Designing a minibinder against RimM

The target is the ribosome maturation factor RimM from Aeriscardovia aeriphila. Its binding site combines an exposed strand around a glutamine, flanked by charged and aromatic side chains, with a glycine- and histidine-containing loop and a tyrosine-rich patch.

Target sequence: MPRTDNLENLVRVCVIGRAQGLHGEVNVLSYTDSPDERFARGSELVDGGGRTYRVRSARQFKRRWILKFSGVSDRNAAEALNGTTLYAEQTYENESEEDDVDEGIYYEDLIGMRAQLADGTNLGEVTDVQEAPAQLLLVVREPQGHESLVPYVEAIVPDVDLDNRILTLDPPAGLLQEH

Starting binder, 94 residues: SSYIPRLLLEVRFTLSNGTDMEIRVMQYGPNRFRAILFLDGEEEAKYPLTKSLDELDPVMVEGLKDVYRDYEGFTKSDLEEVLRKFKEALRRAQ

Here is the predicted structure of the unmutated complex.
């Protein structure tokens, strides 16, 4: 008698909806707080009957997730999955993510940093960070008091020195009032 | 999230039917990358985060094939060319 206690450690990830297109894609209603991990290529999800589904591709369109599973290659196969609830093993706080301490820079860490050119010319101070859909914008208060919006992208902010609290900027002409 | 995304690379390609395609790769941390696909300036797809740039290659191969299969006017020649451009851009970004 196979044991079923594996199902007791599963959490609901999504419900398969209608087929998308003709080539095996399905819309899913996501219940997971971690869709980038649960829907990553190669991830395995299981249904209530124990069938395993391996994610071949996934994409988000607006607020919808669209998945394609290995072995599901046409609309008929995709439609047969409509209404299927999929589960994955419950994820506790991931110790490997905590062991990977190089997670980048938090925006609160940028506030108060001194902005300068590579040659050390003072451009001002970061006073705020604004979130925009495609990028963050740094609010840089120039020494004369003007506040300029500086996109936080590598081309414009090539170096961030958190230890010395210095941002090195390479701004295009006109991005800053005095430069 | 409190991550600060950075634009790493951008591939632009005009399909044979005149549609402008753009692929952006964003970095959200040392091991957090995402490809985003635009058609005529409109976001078409965000792909799941990967832990390396190398992993974006198979993600975008499958993602562009999915769009190719369902998008009128996206030819096989277009698919081959945009994949070539994307793979080259990934290589240069490493």
């Amino acid at each position: 008698m196979p044991r079923t206690d594996n199902l007791e450690n599963l959490v609901r990830v999504c419900v398969i909806g209608r087929a998308q297109g003709l080539h095996g894609e399905v819309n899913v209603l996501s219940y997971t707080d971690s869709p980038d991990e649960r829907f990553a290529r190669g991830s395995e999800l299981v249904d209530g009957g124990g069938r395993t589904y391996r994610v071949r591709s996934a994409r988000q369109f607006k607020r919808r997730w669209i998945l394609k599973f290995s072995g599901v290659s046409d609309r008929n196969a995709a439609e047969a999955l409509n209404g299927t609830t999929l589960y994955a093993e419950q994820t506790y706080e991931n110790e490997s993510e905590e062991d990977d301490v190089d997670e980048g820079i938090y925006y609160e860490d940028l506030i108060g940093m001194r902005a300068q050119l590579a040659d050390g010319t003072n451009l001002g101070e970061v006073t705020d960070v604004q979130e925009a859909p495609a990028q963050l914008l740094l609010v840089v208060r120039e020494p004369q008091g003007h506040e300029s919006l500086v996109p936080y992208v590598e081309a414009i902010v090539p170096d961030v020195d958190l230890d010395n609290r210095i941002l090195t900027l390479d701004p295009p002409a006109g991005l800053l009032q005095e430069h | 999230s409190s991550y600060i995304p950075r634009l790493l690379l951008e591939v632009r390609f005009t399909l044979s039917n005149g549609t402008d395609m753009e692929i952006r790769v964003m970095q959200y941390g040392p091991n957090r990358f995402r490809a985003i696909l635009f058609l005529d300036g409109e976001e078409e797809a965000k792909y799941p985060l990967t832990k390396s740039l190398d992993e974006l290659d198979p993600v975008m191969v499958e993602g562009l094939k999915d769009v190719y299969r369902d998008y009128e006017g996206f030819t096989k020649s277009d698919l081959e060319e945009v994949l070539r451009k994307f793979k080259e851009a990934l290589r240069r970004a490493q």

Nothing here rests on measurement; every structure and effect is predicted. Each step changes the binder and is compared with the reference, the best design so far.

Is the P48S, L49H variant a gain or a loss for binding, in your view? Seemingly a large loss, as predicted. In the reference, binder loop residue P48 rests against target D36, A40, A58 and W65, while its neighbour L49 touches D36 and hydrogen-bonds to it through the backbone. The variant cannot be placed reliably on the target. Serine may lack the rigidity and nonpolar surface this spot needs, though the two changes cannot be separated.

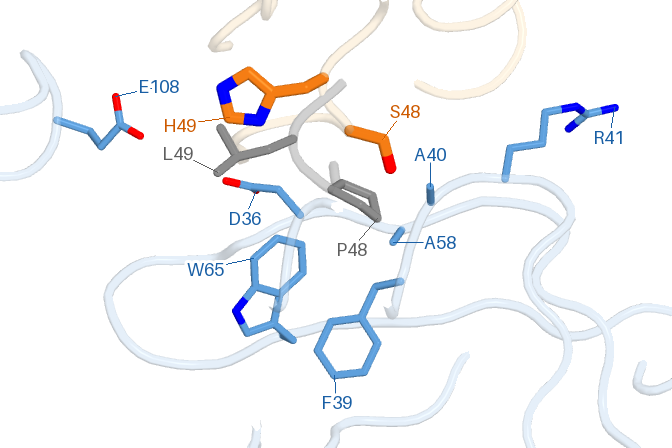
P48S and L49H near target D36, A58 and W65, with old side chains gray, new ones orange and target residues blue. Throughout, dashed lines are the polar contacts of just the one model drawn; the text follows the consensus of the predictions, so the two can differ.

What is the expected effect of S2H, A45W and P48L on binding? They are expected to diminish it greatly. Before the changes, binder S2 grazes target I105, and A45, in the binder's fourth strand, lies against target R59. No dependable complex emerges afterwards. Tryptophan may crowd that strand, or leucine may fit poorly where proline meets target W65.

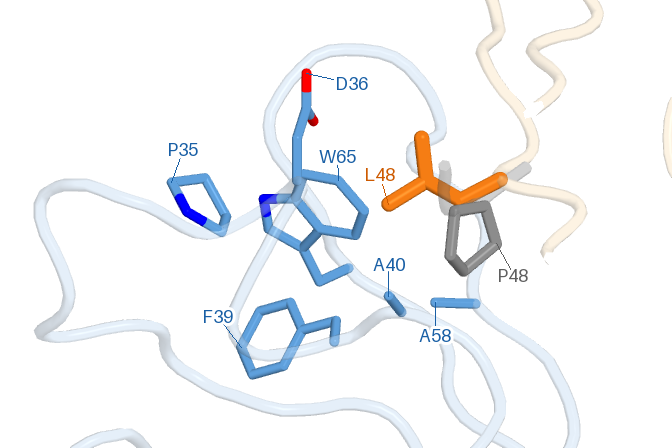
P48L beside target D36, A58 and W65.

Gain, loss or no change from K46S and D70E? A large predicted gain, and this variant becomes the reference. Binder position 46 keeps its backbone hydrogen bond to target Q60. In the binder's first helix, D70 merely sits near the like-charged target E25. E70 still does, but also contacts target G21 and H23 and hydrogen-bonds to the backbone of L22 and H23. Its extra methylene plausibly brings the carboxylate within reach of that loop, although the change is not tested alone. The binder's N-terminus also gains contacts, including a backbone bond from I4 to target I105.

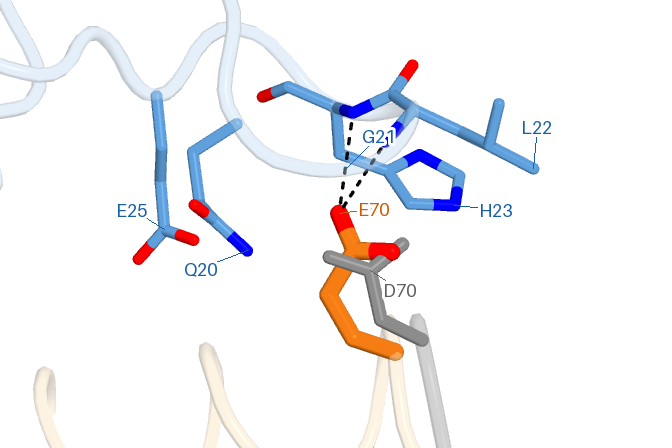
D70E beside target G21, L22, H23 and E25.

Does the Y28R, R34L, E62F variant lose affinity for the target? Yes, predicted affinity falls sharply, and no trustworthy binding mode remains. Binder Y28 only brushes target G104, but R34 in the third strand forms a salt bridge with target D36, and E62 in the first helix forms one with target R56. Nonpolar replacements can make neither bridge, which is a likely cause.

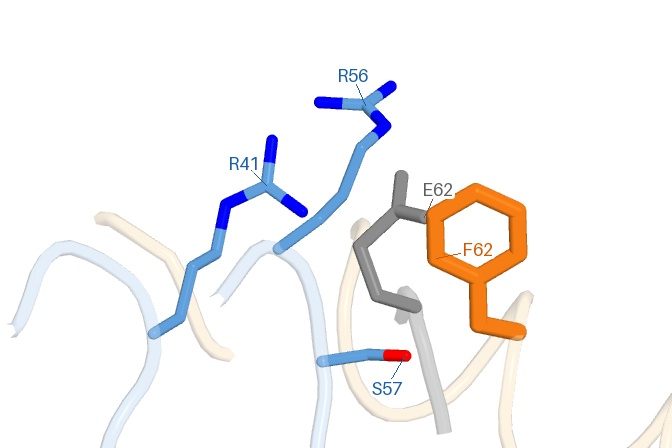
E62F near target R41, R56 and S57.

Would you call E44A with S46K a gain or a loss? The prediction is a heavy loss. Both lie in the binder's fourth strand. Position 44 loses a faint contact with target R59, position 46 keeps its bond to target Q60, and binder P30 gains contact with target E103. These small differences do not explain the result, though removing an acid and adding a base near an arginine could be unfavourable.

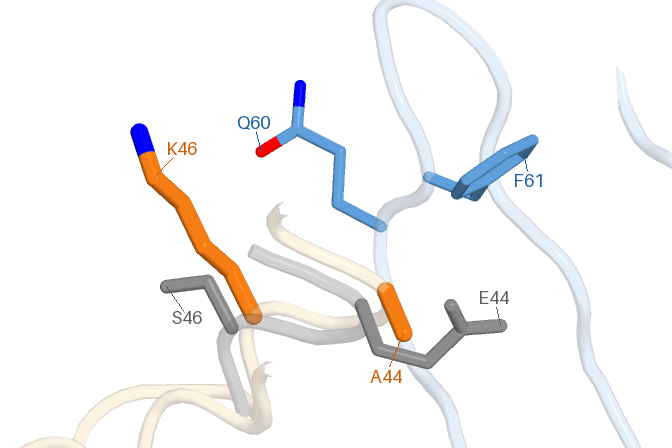
S46K and E44A alongside target Q60 and F61.

How should S2K, R69Q and L83I affect binding? They are expected to enhance it, and all three pass into the new reference. Binder K2 lies against target Y107, which serine only skims. In the first helix, R69 sits near the positive target residues R56 and K68; Q69 stays against target H23 and hydrogen-bonds to K68. Trading repulsion for a hydrogen bond may help, but no change is isolated. Position 83, in the second helix, has no lasting target contact either way.

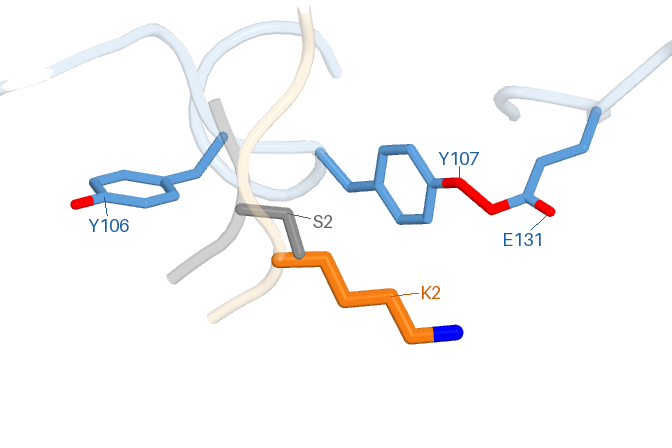
S2K near target Y106, Y107 and E131.

Gain, loss or no change from I4P, P58L and D66I? Essentially no change is predicted, so the reference stays. Binder I4 nestles among target I105, Y106, Y107, L110, L136 and Y152. Proline, which has no backbone NH, keeps none of these contacts, and the binder shifts. Position 58 still only grazes target R41. Binder I66 trades aspartate's bonds to target S57 and K68 for packing against E25 and K68, and binder Q69 loses its bond to K68. Relief of repulsion from target E25 may offset the losses.

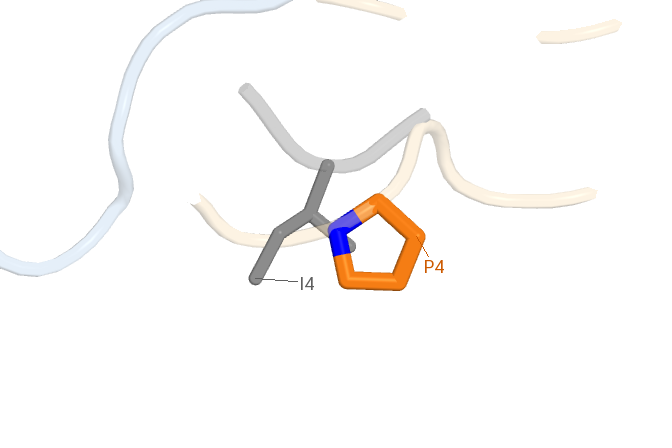
I4P, with the old binder laid onto the new pose and no target residue close enough to draw.

Does the S46K, L49E variant lose affinity? No, predicted affinity is preserved, and the reference is unchanged. The hydrogen bonds from binder 46 to target Q60 and from binder 49 to target D36 both survive, although E49 brings a like charge near D36. Both use the binder's backbone, which may explain the tolerance. Lysine at 46 therefore seems unlikely to be the sole cause of the earlier loss with E44A.

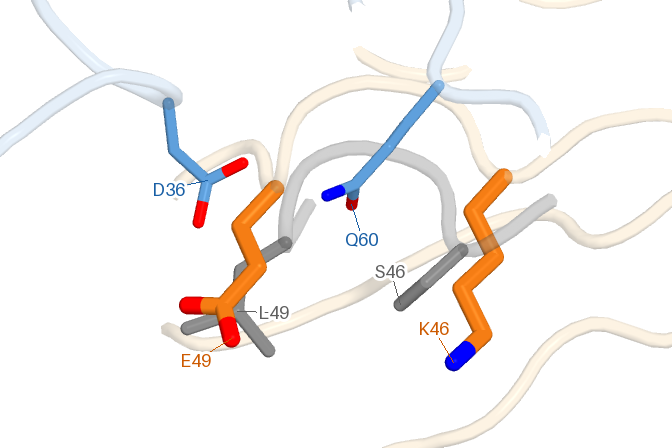
L49E and S46K with target D36 and Q60.

Is I4F with S46Q a gain or a loss? Seemingly neither; the prediction is a wash, and neither is kept. Binder F4 leaves isoleucine's hydrophobic patch for target G104, while Q46 keeps the strand bond. As the binder shifts, its Y3 meets target Y152 and E154 and hydrogen-bonds to the backbone of V157, perhaps compensating.

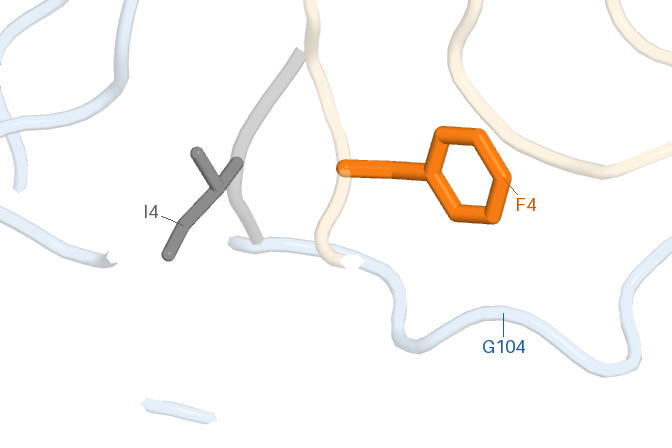
I4F near target G104, with the old binder laid onto the new pose.

What effect would you expect from S46K, L49E and P58L? They are expected to have practically none, and are not carried forward. The backbone bonds to target Q60 and D36 again persist. Leucine at binder 58, like proline, scarcely reaches target R41, so it probably has little to add or disrupt.

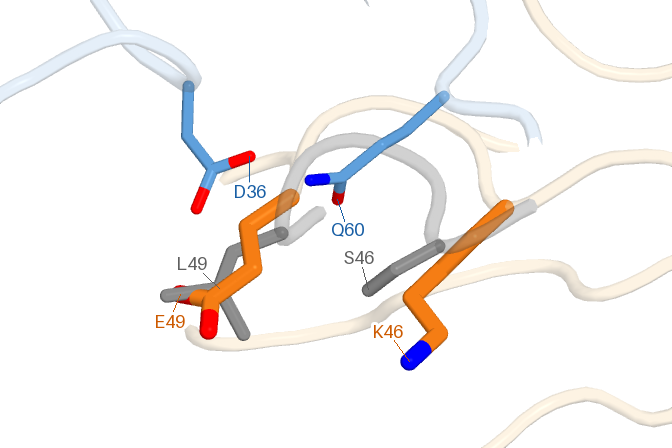
L49E and S46K beside target D36 and Q60.

Gain, loss or no change from I4F, S46Q and D66I? No real change in computed binding, and the reference holds. The binder shifts, leaving its F4 in light contact with target Y106 and Y152. Binder Q46 retains the strand bond, I66 again swaps polar bonds for packing against target E25 and K68, and binder R32 meets target D102. The N-terminus seems able to rearrange at little net cost.

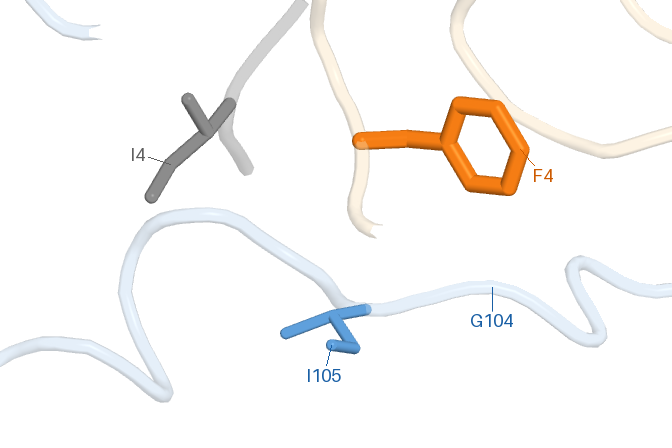
I4F near target G104 and I105, with the old binder laid onto the new pose.

Does the P48M, L49N, Q69S variant lose affinity? Yes, the modelled loss is large, and its position on the target becomes uncertain. Flexible methionine replaces the proline ring seated against target D36, A58 and W65, and polar asparagine replaces the leucine beside D36. Serine at binder 69 may be too short to reach target K68. Any could contribute, but replacing P48 again coincides with a steep drop.

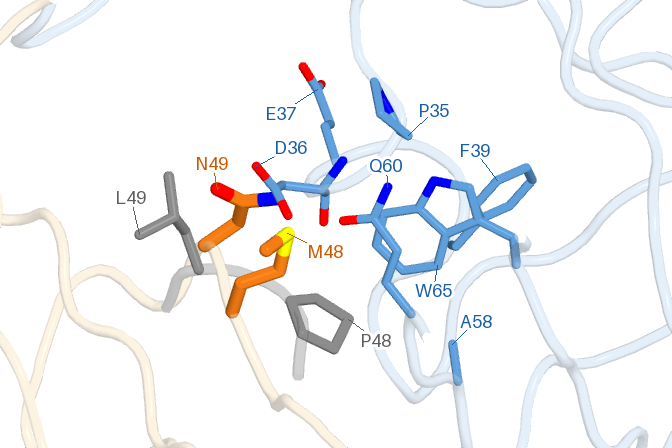
P48M and L49N near target D36, A58 and W65, with the variant laid onto the earlier design's pose.

Do you judge P5L with P48L a gain or a loss? Seemingly a severe loss, with no convincing complex predicted. Binder P5 makes only glancing contact with target L136 and Y152, so suspicion falls mainly on P48. Leucine is nonpolar too, which suggests that proline's compact shape or backbone restraint matters beside target W65.

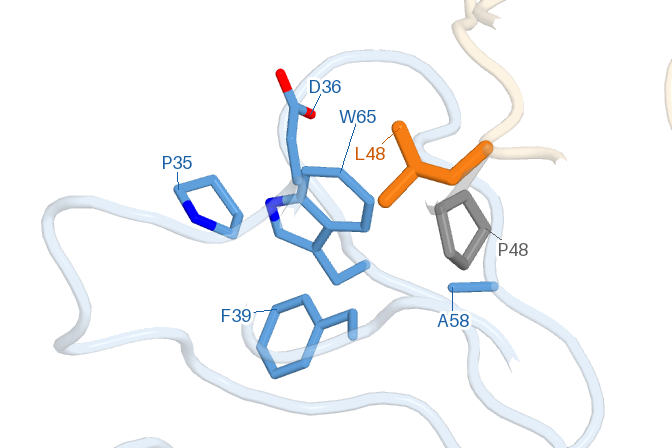
P48L among target D36, F39, A58 and W65.

What is the expected effect of N31K and E44D? No appreciable effect is expected, and the reference remains. Binder loop residue N31 has no stable target contact, whereas K31 forms a salt bridge with target D100, perhaps too exposed to water to add much. Binder D44 keeps glutamate's charge and its light contacts with target R59, Q60 and F61.

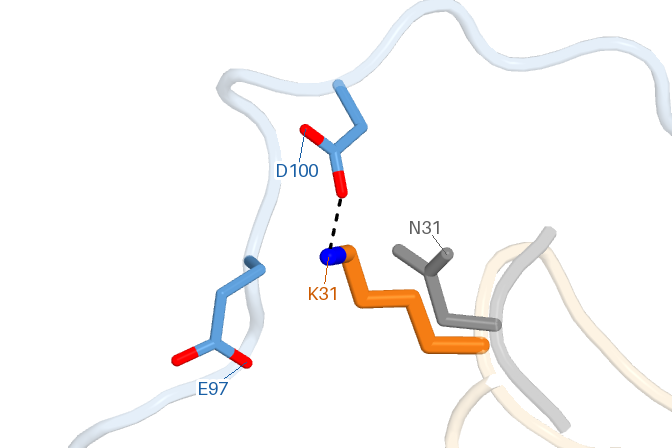
N31K near target E97 and D100, with the old binder laid onto the new pose.

Gain, loss or no change from R24T, E62Q and E70F? A large predicted loss, with no reliable placement. Binder R24, in the second strand, only skims target A134. More plausibly at fault, Q62 lacks the charge for a salt bridge with target R56, and the ring of F70 cannot replace glutamate's hydrogen bonds to target L22 and H23.

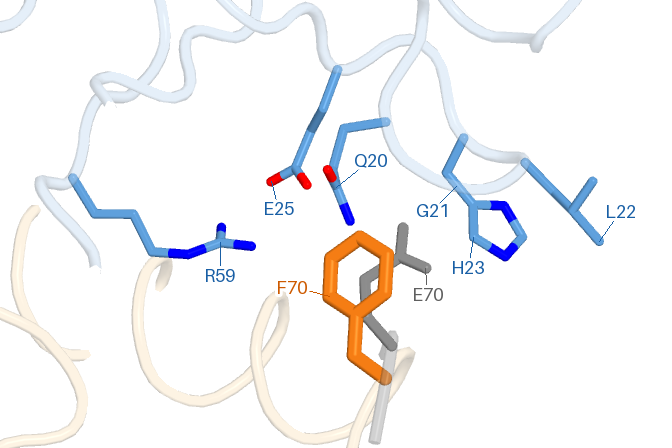
E70F beside target G21, L22, H23 and E25.

The best design overall carries S2K, K46S, R69Q, D70E and L83I, and is predicted to bind far better than the start.

Its sequence: SKYIPRLLLEVRFTLSNGTDMEIRVMQYGPNRFRAILFLDGEEEASYPLTKSLDELDPVMVEGLKDVYQEYEGFTKSDLEEVIRKFKEALRRAQ

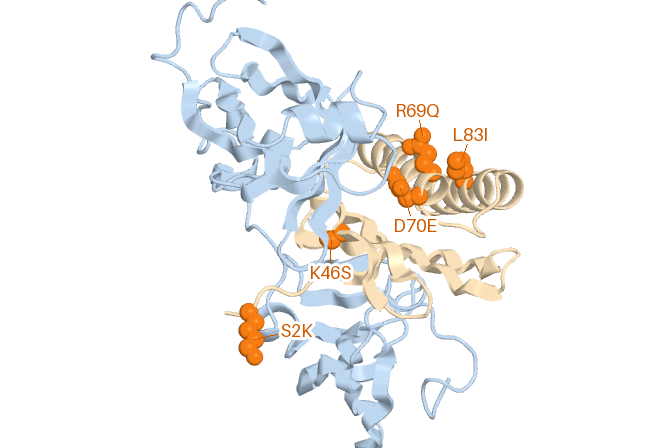
The whole final complex, with the target pale blue, the binder pale orange and side chains that differ from the start as orange spheres.

The predictions favour a binder whose fourth strand pairs with target Q60, followed by proline at 48 against target D36, A58 and W65. In the first helix they favour glutamate at 70, long enough to reach the target's G21 to H23 loop, and neutral glutamine at 69 beside target K68. Binder R34 and E62 supply opposite charges for target D36 and R56, while lysine at binder 2 and an acid at 44 may help. Because the changes come in groups, each assignment is an inference.

Binder positions 4, 46, 58 and 66 appear more forgiving, and 49 accepts glutamate. The predictions argue against replacing P48, stripping the charges from 34 and 62, or putting an aromatic ring at 70.